The target is a DUF6265 domain-containing protein from Cytophagales, and the sequence here may be just one domain of it. Its binding site spans several strands and neighbouring loops, mixing hydrophobic side chains with charged ones.

Target sequence: MRSILLYLGLGICLGFSAQDDNSLEQLDWLTGTWERTDVHPGSKGYEQWQYDGTMLIGSGISMKGIDTTFVEKLRVEVIENEIYYVAEVPNNARPTLFRVTKLRPNFMQCENPEHDFPKMIVYERTGEQLKAIISAGDKGMTFLFKKID

Starting design, a 71-residue minibinder: MVKELTKEEFVKLIKEIIEEKIKDPELFEKALKLLEDEVEEAEENGDEDWIFMGRLGSPMMSEIEELIEKQ

The two are predicted to dock like this:
């Protein structure tokens, strides 16, 4: 064996154990099925999230009557030791990545300053209610949800 | 503090992005048409929630961003 290498490697590996602070288990508060509470009659919206042991996989679903009108594929994943919120919409060949810049219980802030709109996405949970805010500078839109499962 | 955009303010914001980011006249007109078609469709269908569909907006928004990238 490489005893000297293992001994020095253990010191370096202890530095790597700080990467557990990027564990996506701390986003468990986001998992579940969320129904929009802020739409007009005839419209419905849902956001669903699940943790698969490695990343959060989600979707945003918009409906008018019984018809699905829009689906957004979402995930939160670790890429090169950073946490990213990743969004894909129909007819887009490339996903859009927002780096998670703040993460606390019931709160997640994601940023992409190179994106035109939004540049920032914020999720905040209060009890069984969830708020998502998209913005660029001081202008934005708020999405309101309640948990239904 | 975030100011909530109205439908009119969102349309204006998207037009401002198009004006700032798209210099090619053909791509500019195509981007404006994408926005105009989305607004017309929403009005025709009585869709009052049109701008609140997703975190990145609608398929129209991603098509406009593709036009920005083509420049």

All structures and binding outcomes here are computed, not measured. Each variant mutates the current lead, initially the starting design, and replaces it only if predicted to bind better. Mutated positions always belong to the binder.

Problem: Binder I51, in helix 3, rests on target M141. Loop residue L56 packs against target A87, V89, T96 and F98, and its backbone hydrogen-bonds to target E72. Do I51->Q and L56->I improve the modelled fit?

Solution: Yes, predicted binding improves, and this variant becomes the current lead. Q51 reaches target F143 as well as M141. I56 gives up the hydrogen bond and settles against target A87, F98 and P118, while binder W50 gains target M141. Better hydrophobic packing may explain the gain, though neither mutation is tested alone.

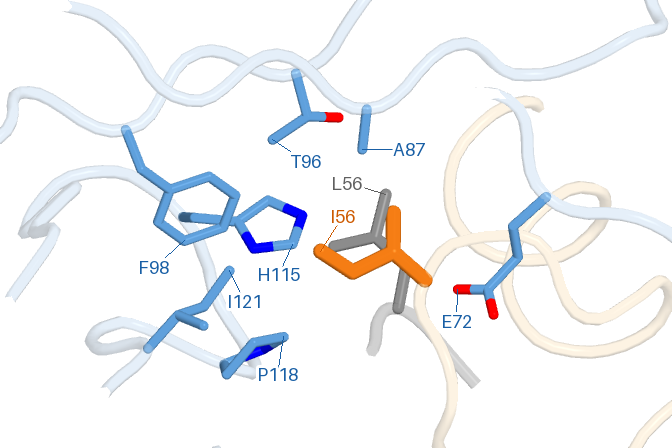
L56->I near target A87, F98 and P118, with the old side chain gray, the new one orange and target residues blue. The close-ups each come from a single predicted structure, whose polar contacts are dashed; the text goes by what most predictions agree on, which may be fewer bonds.

Problem: Binder loop residue D49 packs on target V39 and H40 and hydrogen-bonds to the H40 backbone and S43. Binder S58 lies against target F70. Do D49->S and S58->V help or hurt?

Solution: They hurt predicted binding. S49 only grazes target H40, V58 leaves target F70, and the binder shifts. Serine is probably too short to reproduce aspartate's hydrogen bonds.

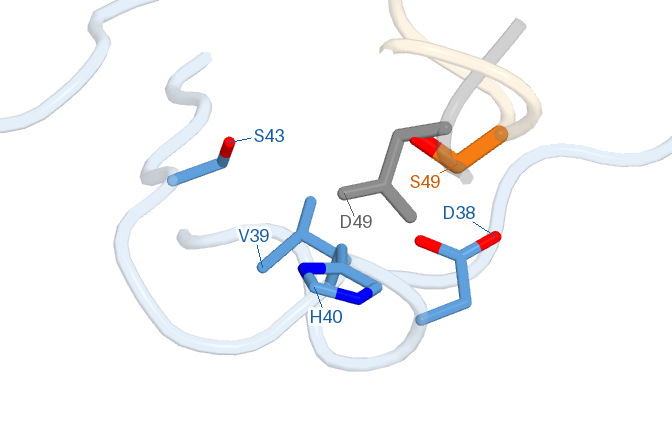
D49->S near target V39, H40 and S43.

Problem: Binder V2 packs on target S135, K139 and G140, and Q51 on target M141 and F143. E69, in helix 4, has no stable partner. After V2->T, Q51->L and E69->D, does predicted binding go down?

Solution: Yes, sharply. T2 loses target S135 and L51 makes no lasting contact, although D69 gains a salt bridge to target R94. Extra hydrophobicity at 51 apparently does not guarantee packing.

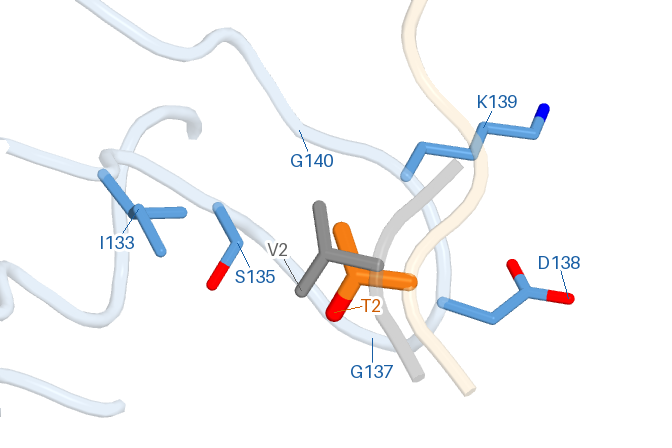
V2->T near target S135, K139 and G140.

Problem: In binder helix 1, I17 and K21 both touch target D116, K21 through a salt bridge. M61 brushes target F117. Are I17->V, K21->A and M61->L likely to hurt the interaction?

Solution: Yes, the predicted loss is large. V17 still touches target D116, but A21 and L61 have no stable contacts and the pose moves. Removing the positive charge opposite the aspartate is a plausible contributor.

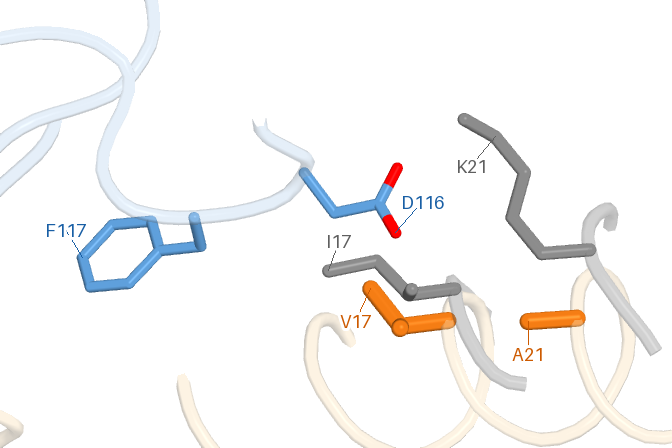
I17->V and K21->A near target D116 and F117.

Problem: Binder loop residue L5 packs on target F117, K139 and G140, pairing backbones with G140. R55, also in a loop, forms salt bridges to target E47 and E72 and packs on F70 and F143. Do L5->T and R55->Q impair binding?

Solution: Yes, predicted binding is severely impaired. T5 keeps the backbone bond but loses the packing. Q55 stays on the target's phenylalanines but, being neutral, cannot form salt bridges. Both losses could matter.

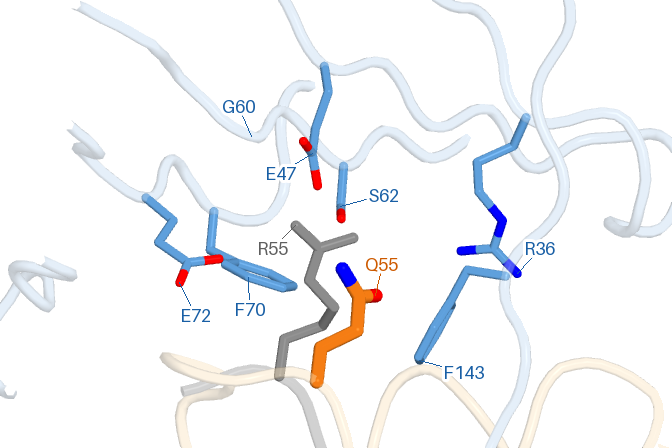
R55->Q near target E47, F70, E72 and F143.

Problem: Binder E48 touches target H40, I56 sits against target A87, F98 and P118, and I68 skims target D116. Do E48->K, I56->Y and I68->M improve complementarity?

Solution: No, modelled binding is far worse. K48 loses target H40, and M68 stays peripheral. Y56 trades its hydrophobic contacts for a hydrogen bond to target Y85, suggesting that tyrosine is too bulky for isoleucine's niche.

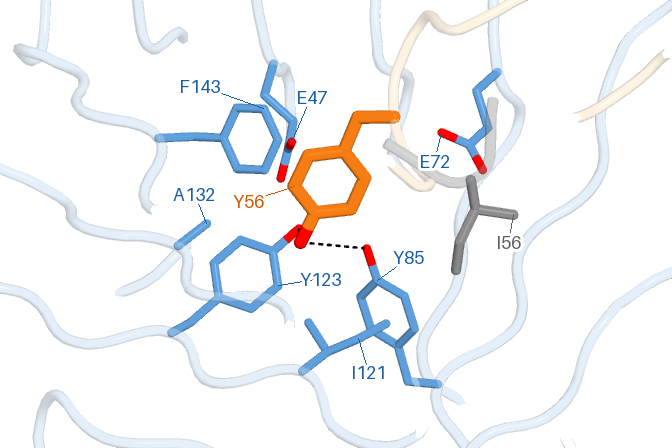
I56->Y near target Y85 and I121, with the old binder laid onto the new pose.

Problem: Binder M1 grazes target D138, while D49 engages target V39, H40 and S43. Which way do M1->N and D49->Q move predicted binding?

Solution: They weaken it. N1 is as marginal as methionine, and Q49 merely brushes target D38. With serine and glutamine both losing the hydrogen bonds, this spot seems to suit aspartate's length and charge.

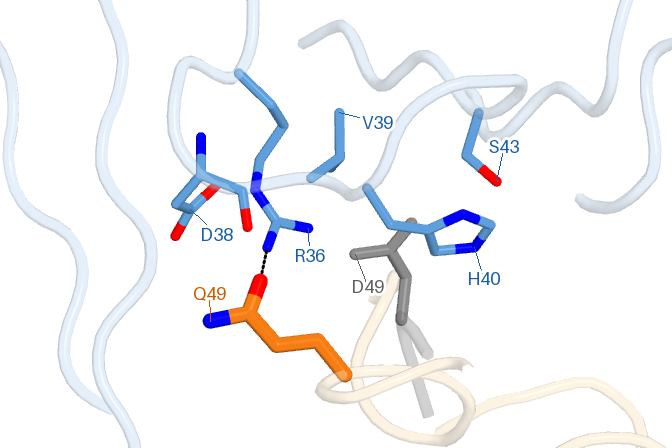
D49->Q near target D38, V39, H40 and S43.

Problem: Binder I17 packs on target D116, and E65, in helix 4, hydrogen-bonds to target H115. Does binding drop after I17->F and E65->I?

Solution: Yes, the prediction falls steeply. F17 hardly reaches target D116, binder K21 loses its packing there, and the pose shifts. I65 only skims target N92 and R94. Its side chain cannot hydrogen-bond, which may compound a poorly fitting ring at 17.

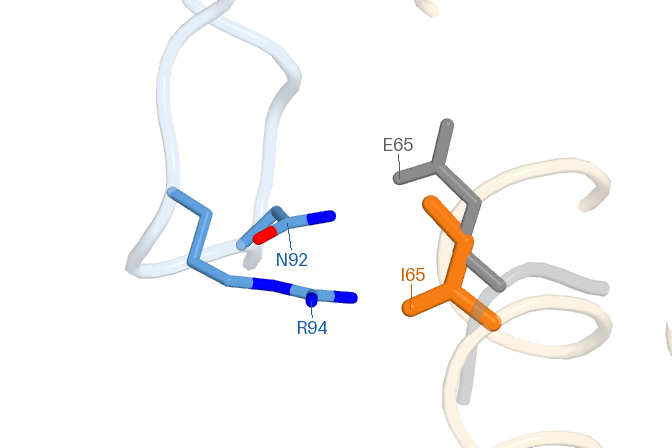
E65->I near target N92 and R94, with the old binder laid onto the new pose.

Problem: Binder L5 lies on target F117, K139 and G140, and E9, in helix 1, forms a salt bridge with target K139. Would L5->M and E9->M harm the interaction?

Solution: Yes, they are predicted to harm it greatly. M5 preserves leucine's contacts, but M9 scarcely touches target K139 and the binder moves. The missing charge pair is the most visible suspect.

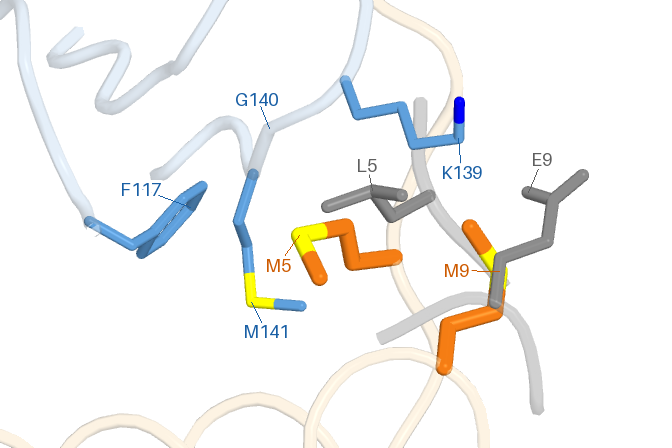
L5->M and E9->M near target F117, K139 and G140.

Problem: Binder F10, in helix 1, packs on target F117 and M141, and W50, in helix 3, also meets M141. Do F10->H and W50->Y compromise binding?

Solution: Yes, heavily, according to the prediction. H10 keeps both partners, but Y50 has none, the pose shifts, and binder Q51 loses its packing. This greasy patch may prefer the larger, less polar originals.

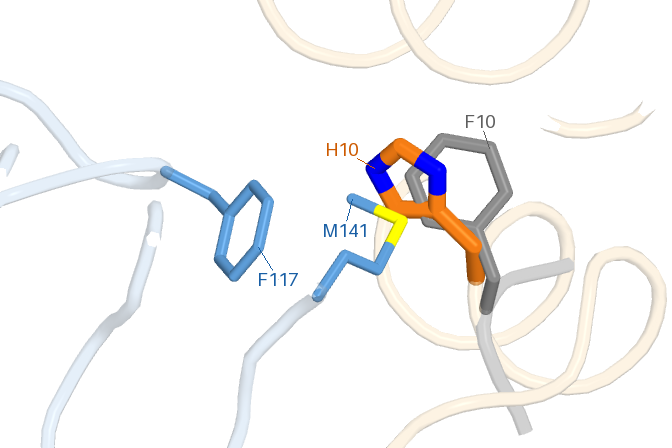
F10->H near target F117 and M141.

Problem: Binder I17 touches target D116, whereas E69 has no lasting target contact. Do I17->L and E69->P make a better interface?

Solution: No, predicted binding worsens. L17 still meets target D116 and P69 remains unengaged, but binder K21 loses packing on D116 and D49 loosens from target H40. The mutated residues' contacts do not explain this, although proline could disturb the end of helix 4.

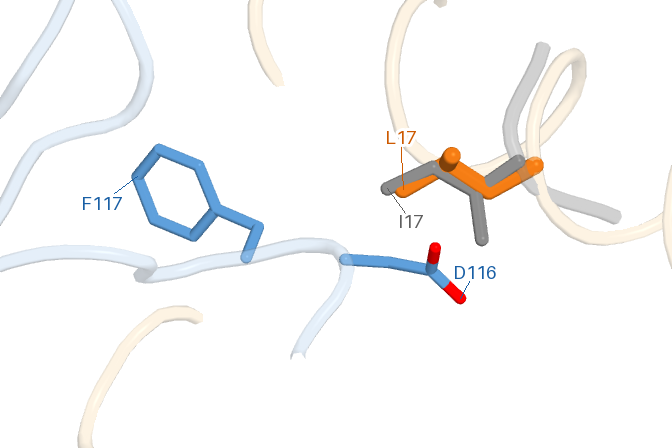
I17->L near target D116 and F117.

Problem: Binder loop residue E4 packs on target M141 and T142 and hydrogen-bonds to T142. S58 touches target F70. Are E4->W and S58->L a help or a hindrance?

Solution: A major hindrance in the prediction. The variant cannot be placed reliably on the target, so its contacts are unknown. Bulky hydrophobic groups may simply not suit these polar positions.

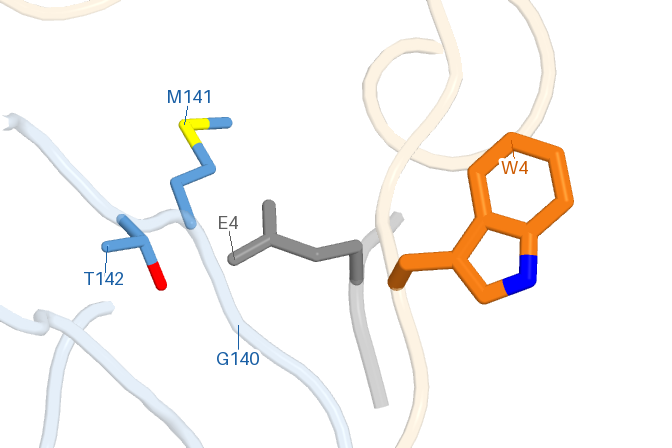
E4->W near target M141 and T142, with the variant laid onto the earlier design's pose.

Problem: Binder L34, in helix 2, has no stable target contact. F52, in helix 3, packs on target V39, G45, S62 and F70, and E65 hydrogen-bonds to target H115. With L34->I, F52->L and E65->D, does predicted binding fall?

Solution: No, it rises, and this variant becomes the current lead. I34 stays off the interface, L52 keeps target S62 and F70, and D65 retains the hydrogen bond. Binder V2 gains packing on target I133, and M61 on target F117. Smaller side chains may let the binder seat better, but the credit cannot be divided.

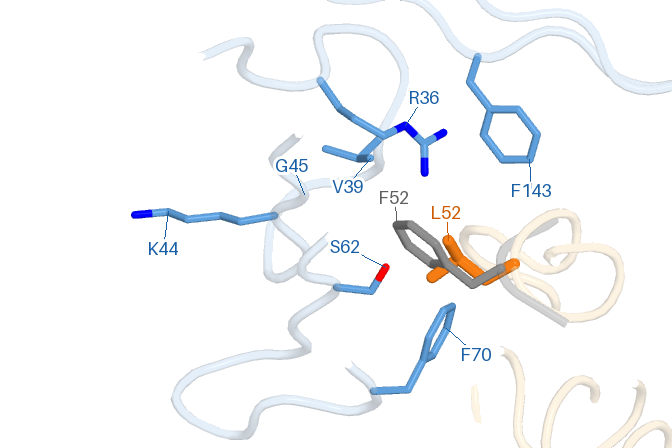
F52->L near target V39, G45, S62 and F70.

Problem: Binder E48 packs on target H40, and G54, in helix 3, lightly touches target F117, I134 and M141. Do E48->F and G54->Q impair the interaction?

Solution: Yes, predicted binding suffers badly. F48 moves to target S43. Q54 packs on target M141, but binder W50 and Q51 both lose that residue, so a side chain at 54 may crowd out its neighbours.

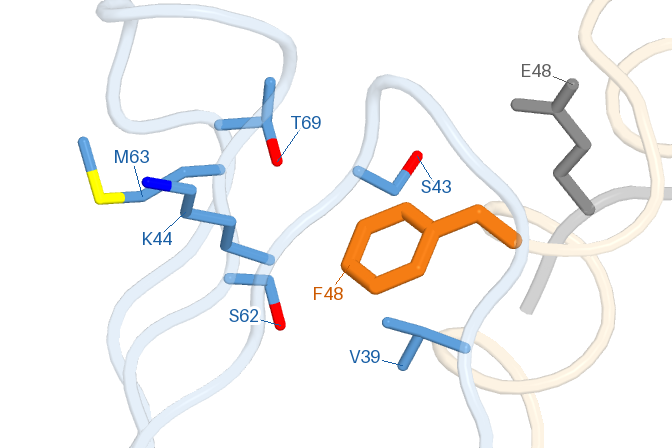
E48->F near target V39 and S43, with the old binder laid onto the new pose.

Problem: Binder R55 bridges target E47 and E72 and lies against F70 and F143. The binder's S62, in helix 4, grazes target V89. Do R55->S and S62->M improve the fit?

Solution: No, modelled binding declines. M62 packs on target V89, but S55 forms no salt bridges and only brushes target F70, E72 and F143. The added hydrophobic contact probably cannot make up for arginine's reach and charge.

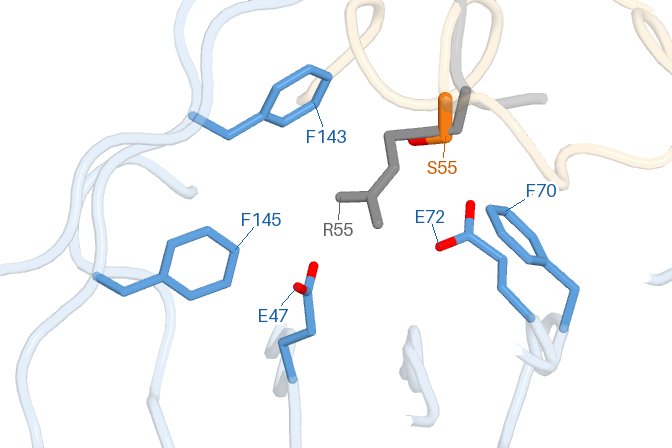
R55->S near target E47, F70, E72 and F143.

Problem: Binder K21 forms a salt bridge with target D116, and P59, in helix 4, rests on target F70. Do K21->R and P59->L hurt or help?

Solution: They are predicted to hurt. R21 keeps the salt bridge, but L59 loses target F70 and the pose changes. Proline's compact, rigid ring may help position this helix.

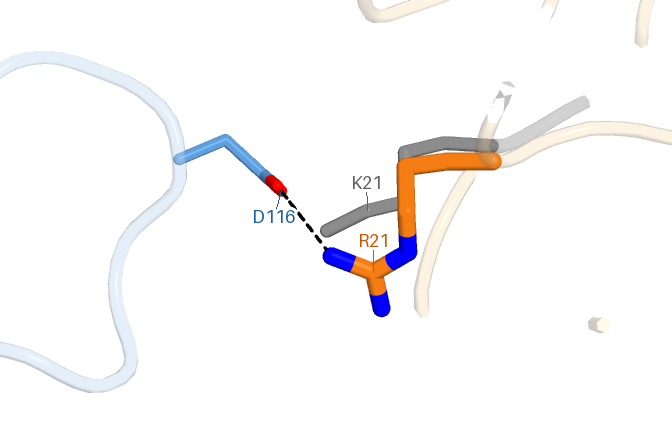
K21->R near target D116.

Problem: Binder K3 makes backbone hydrogen bonds to target D138 and G140, R55 pairs with target E47 and E72, and E66 skims target N91. Following K3->I, R55->K and E66->K, does binding weaken?

Solution: Yes, the predicted drop is large. Yet I3 keeps its backbone bonds and adds target K139, K55 keeps both salt bridges, and K66 hydrogen-bonds to the target's N91 backbone. Apart from lost packing between position 55 and target E72, the contacts offer little explanation.

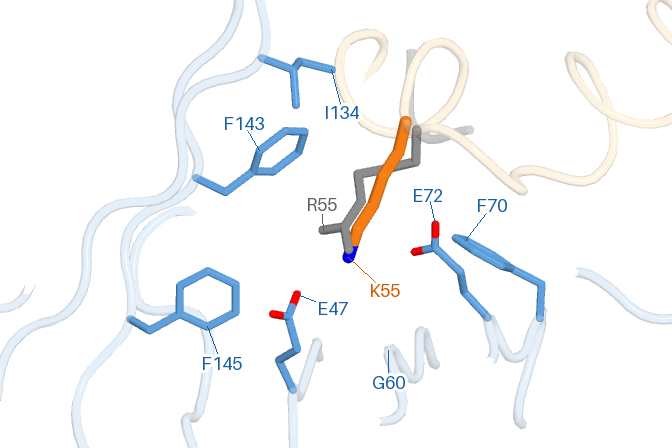
R55->K near target E47, F70, E72 and F143.

Problem: Binder V2 packs on target I133, S135, K139 and G140. G54 just reaches target F117, I134 and M141, and I56 meets target A87, F98 and P118. Are V2->E, G54->M and I56->Y likely to damage the interaction?

Solution: Yes, modelled binding is much weaker. E2 touches only target D138, a like charge. M54 takes up target M141 while binder W50 loses it, and Y56 packs on target Y85, P118, I121 and I134 in a shifted pose. Excess bulk at 54 and 56 is again a plausible cause.

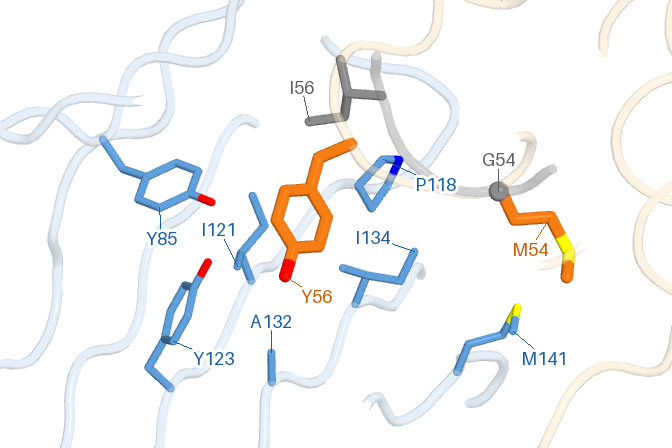
I56->Y and G54->M near target Y85, P118, I121, I134 and M141.

The best design overall carries L34->I, I51->Q, F52->L, L56->I and E65->D. It is predicted to bind far better than the start, with a confidently modelled interface.

Final sequence: MVKELTKEEFVKLIKEIIEEKIKDPELFEKALKILEDEVEEAEENGDEDWQLMGRIGSPMMSEIDELIEKQ

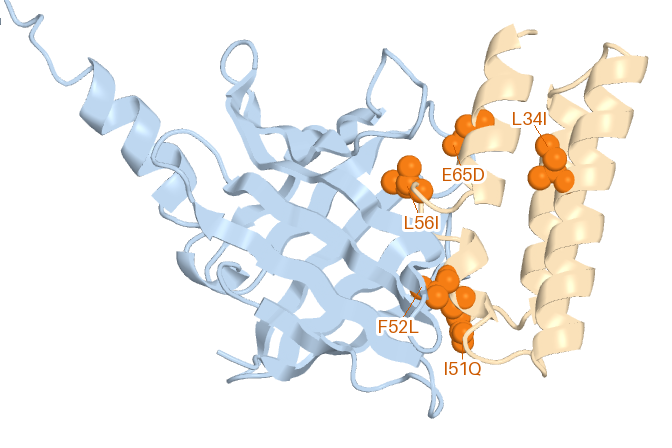
The final complex, with the target pale blue, the binder pale orange and side chains that differ from the start as orange spheres.

So what does this target want? Because the mutations come in groups, preferences at single positions remain inferences. The predictions favor an N-terminal stretch that pairs its backbone with target D138 and G140, supported by hydrophobic V2 and L5 and by E4 hydrogen-bonding to target T142. Around target F117, M141 and F143, they favor packing from binder F10, L13, W50, Q51 and M61, with glycine at 54 leaving room. Binder L52 and P59 suit target F70, and a compact, branched I56 suits target A87, F98 and P118.

Among polar contacts, the predictions favor binder R55 between target E47 and E72, K21 beside I17 opposite target D116, and D65 at target H115. They also support keeping binder E9 acidic, along with E48 and D49 by the target's V39 and H40. They disfavor added bulk at binder positions 4, 54, 56 and 58, removing charged partners, and assuming that a similar side chain is a safe swap.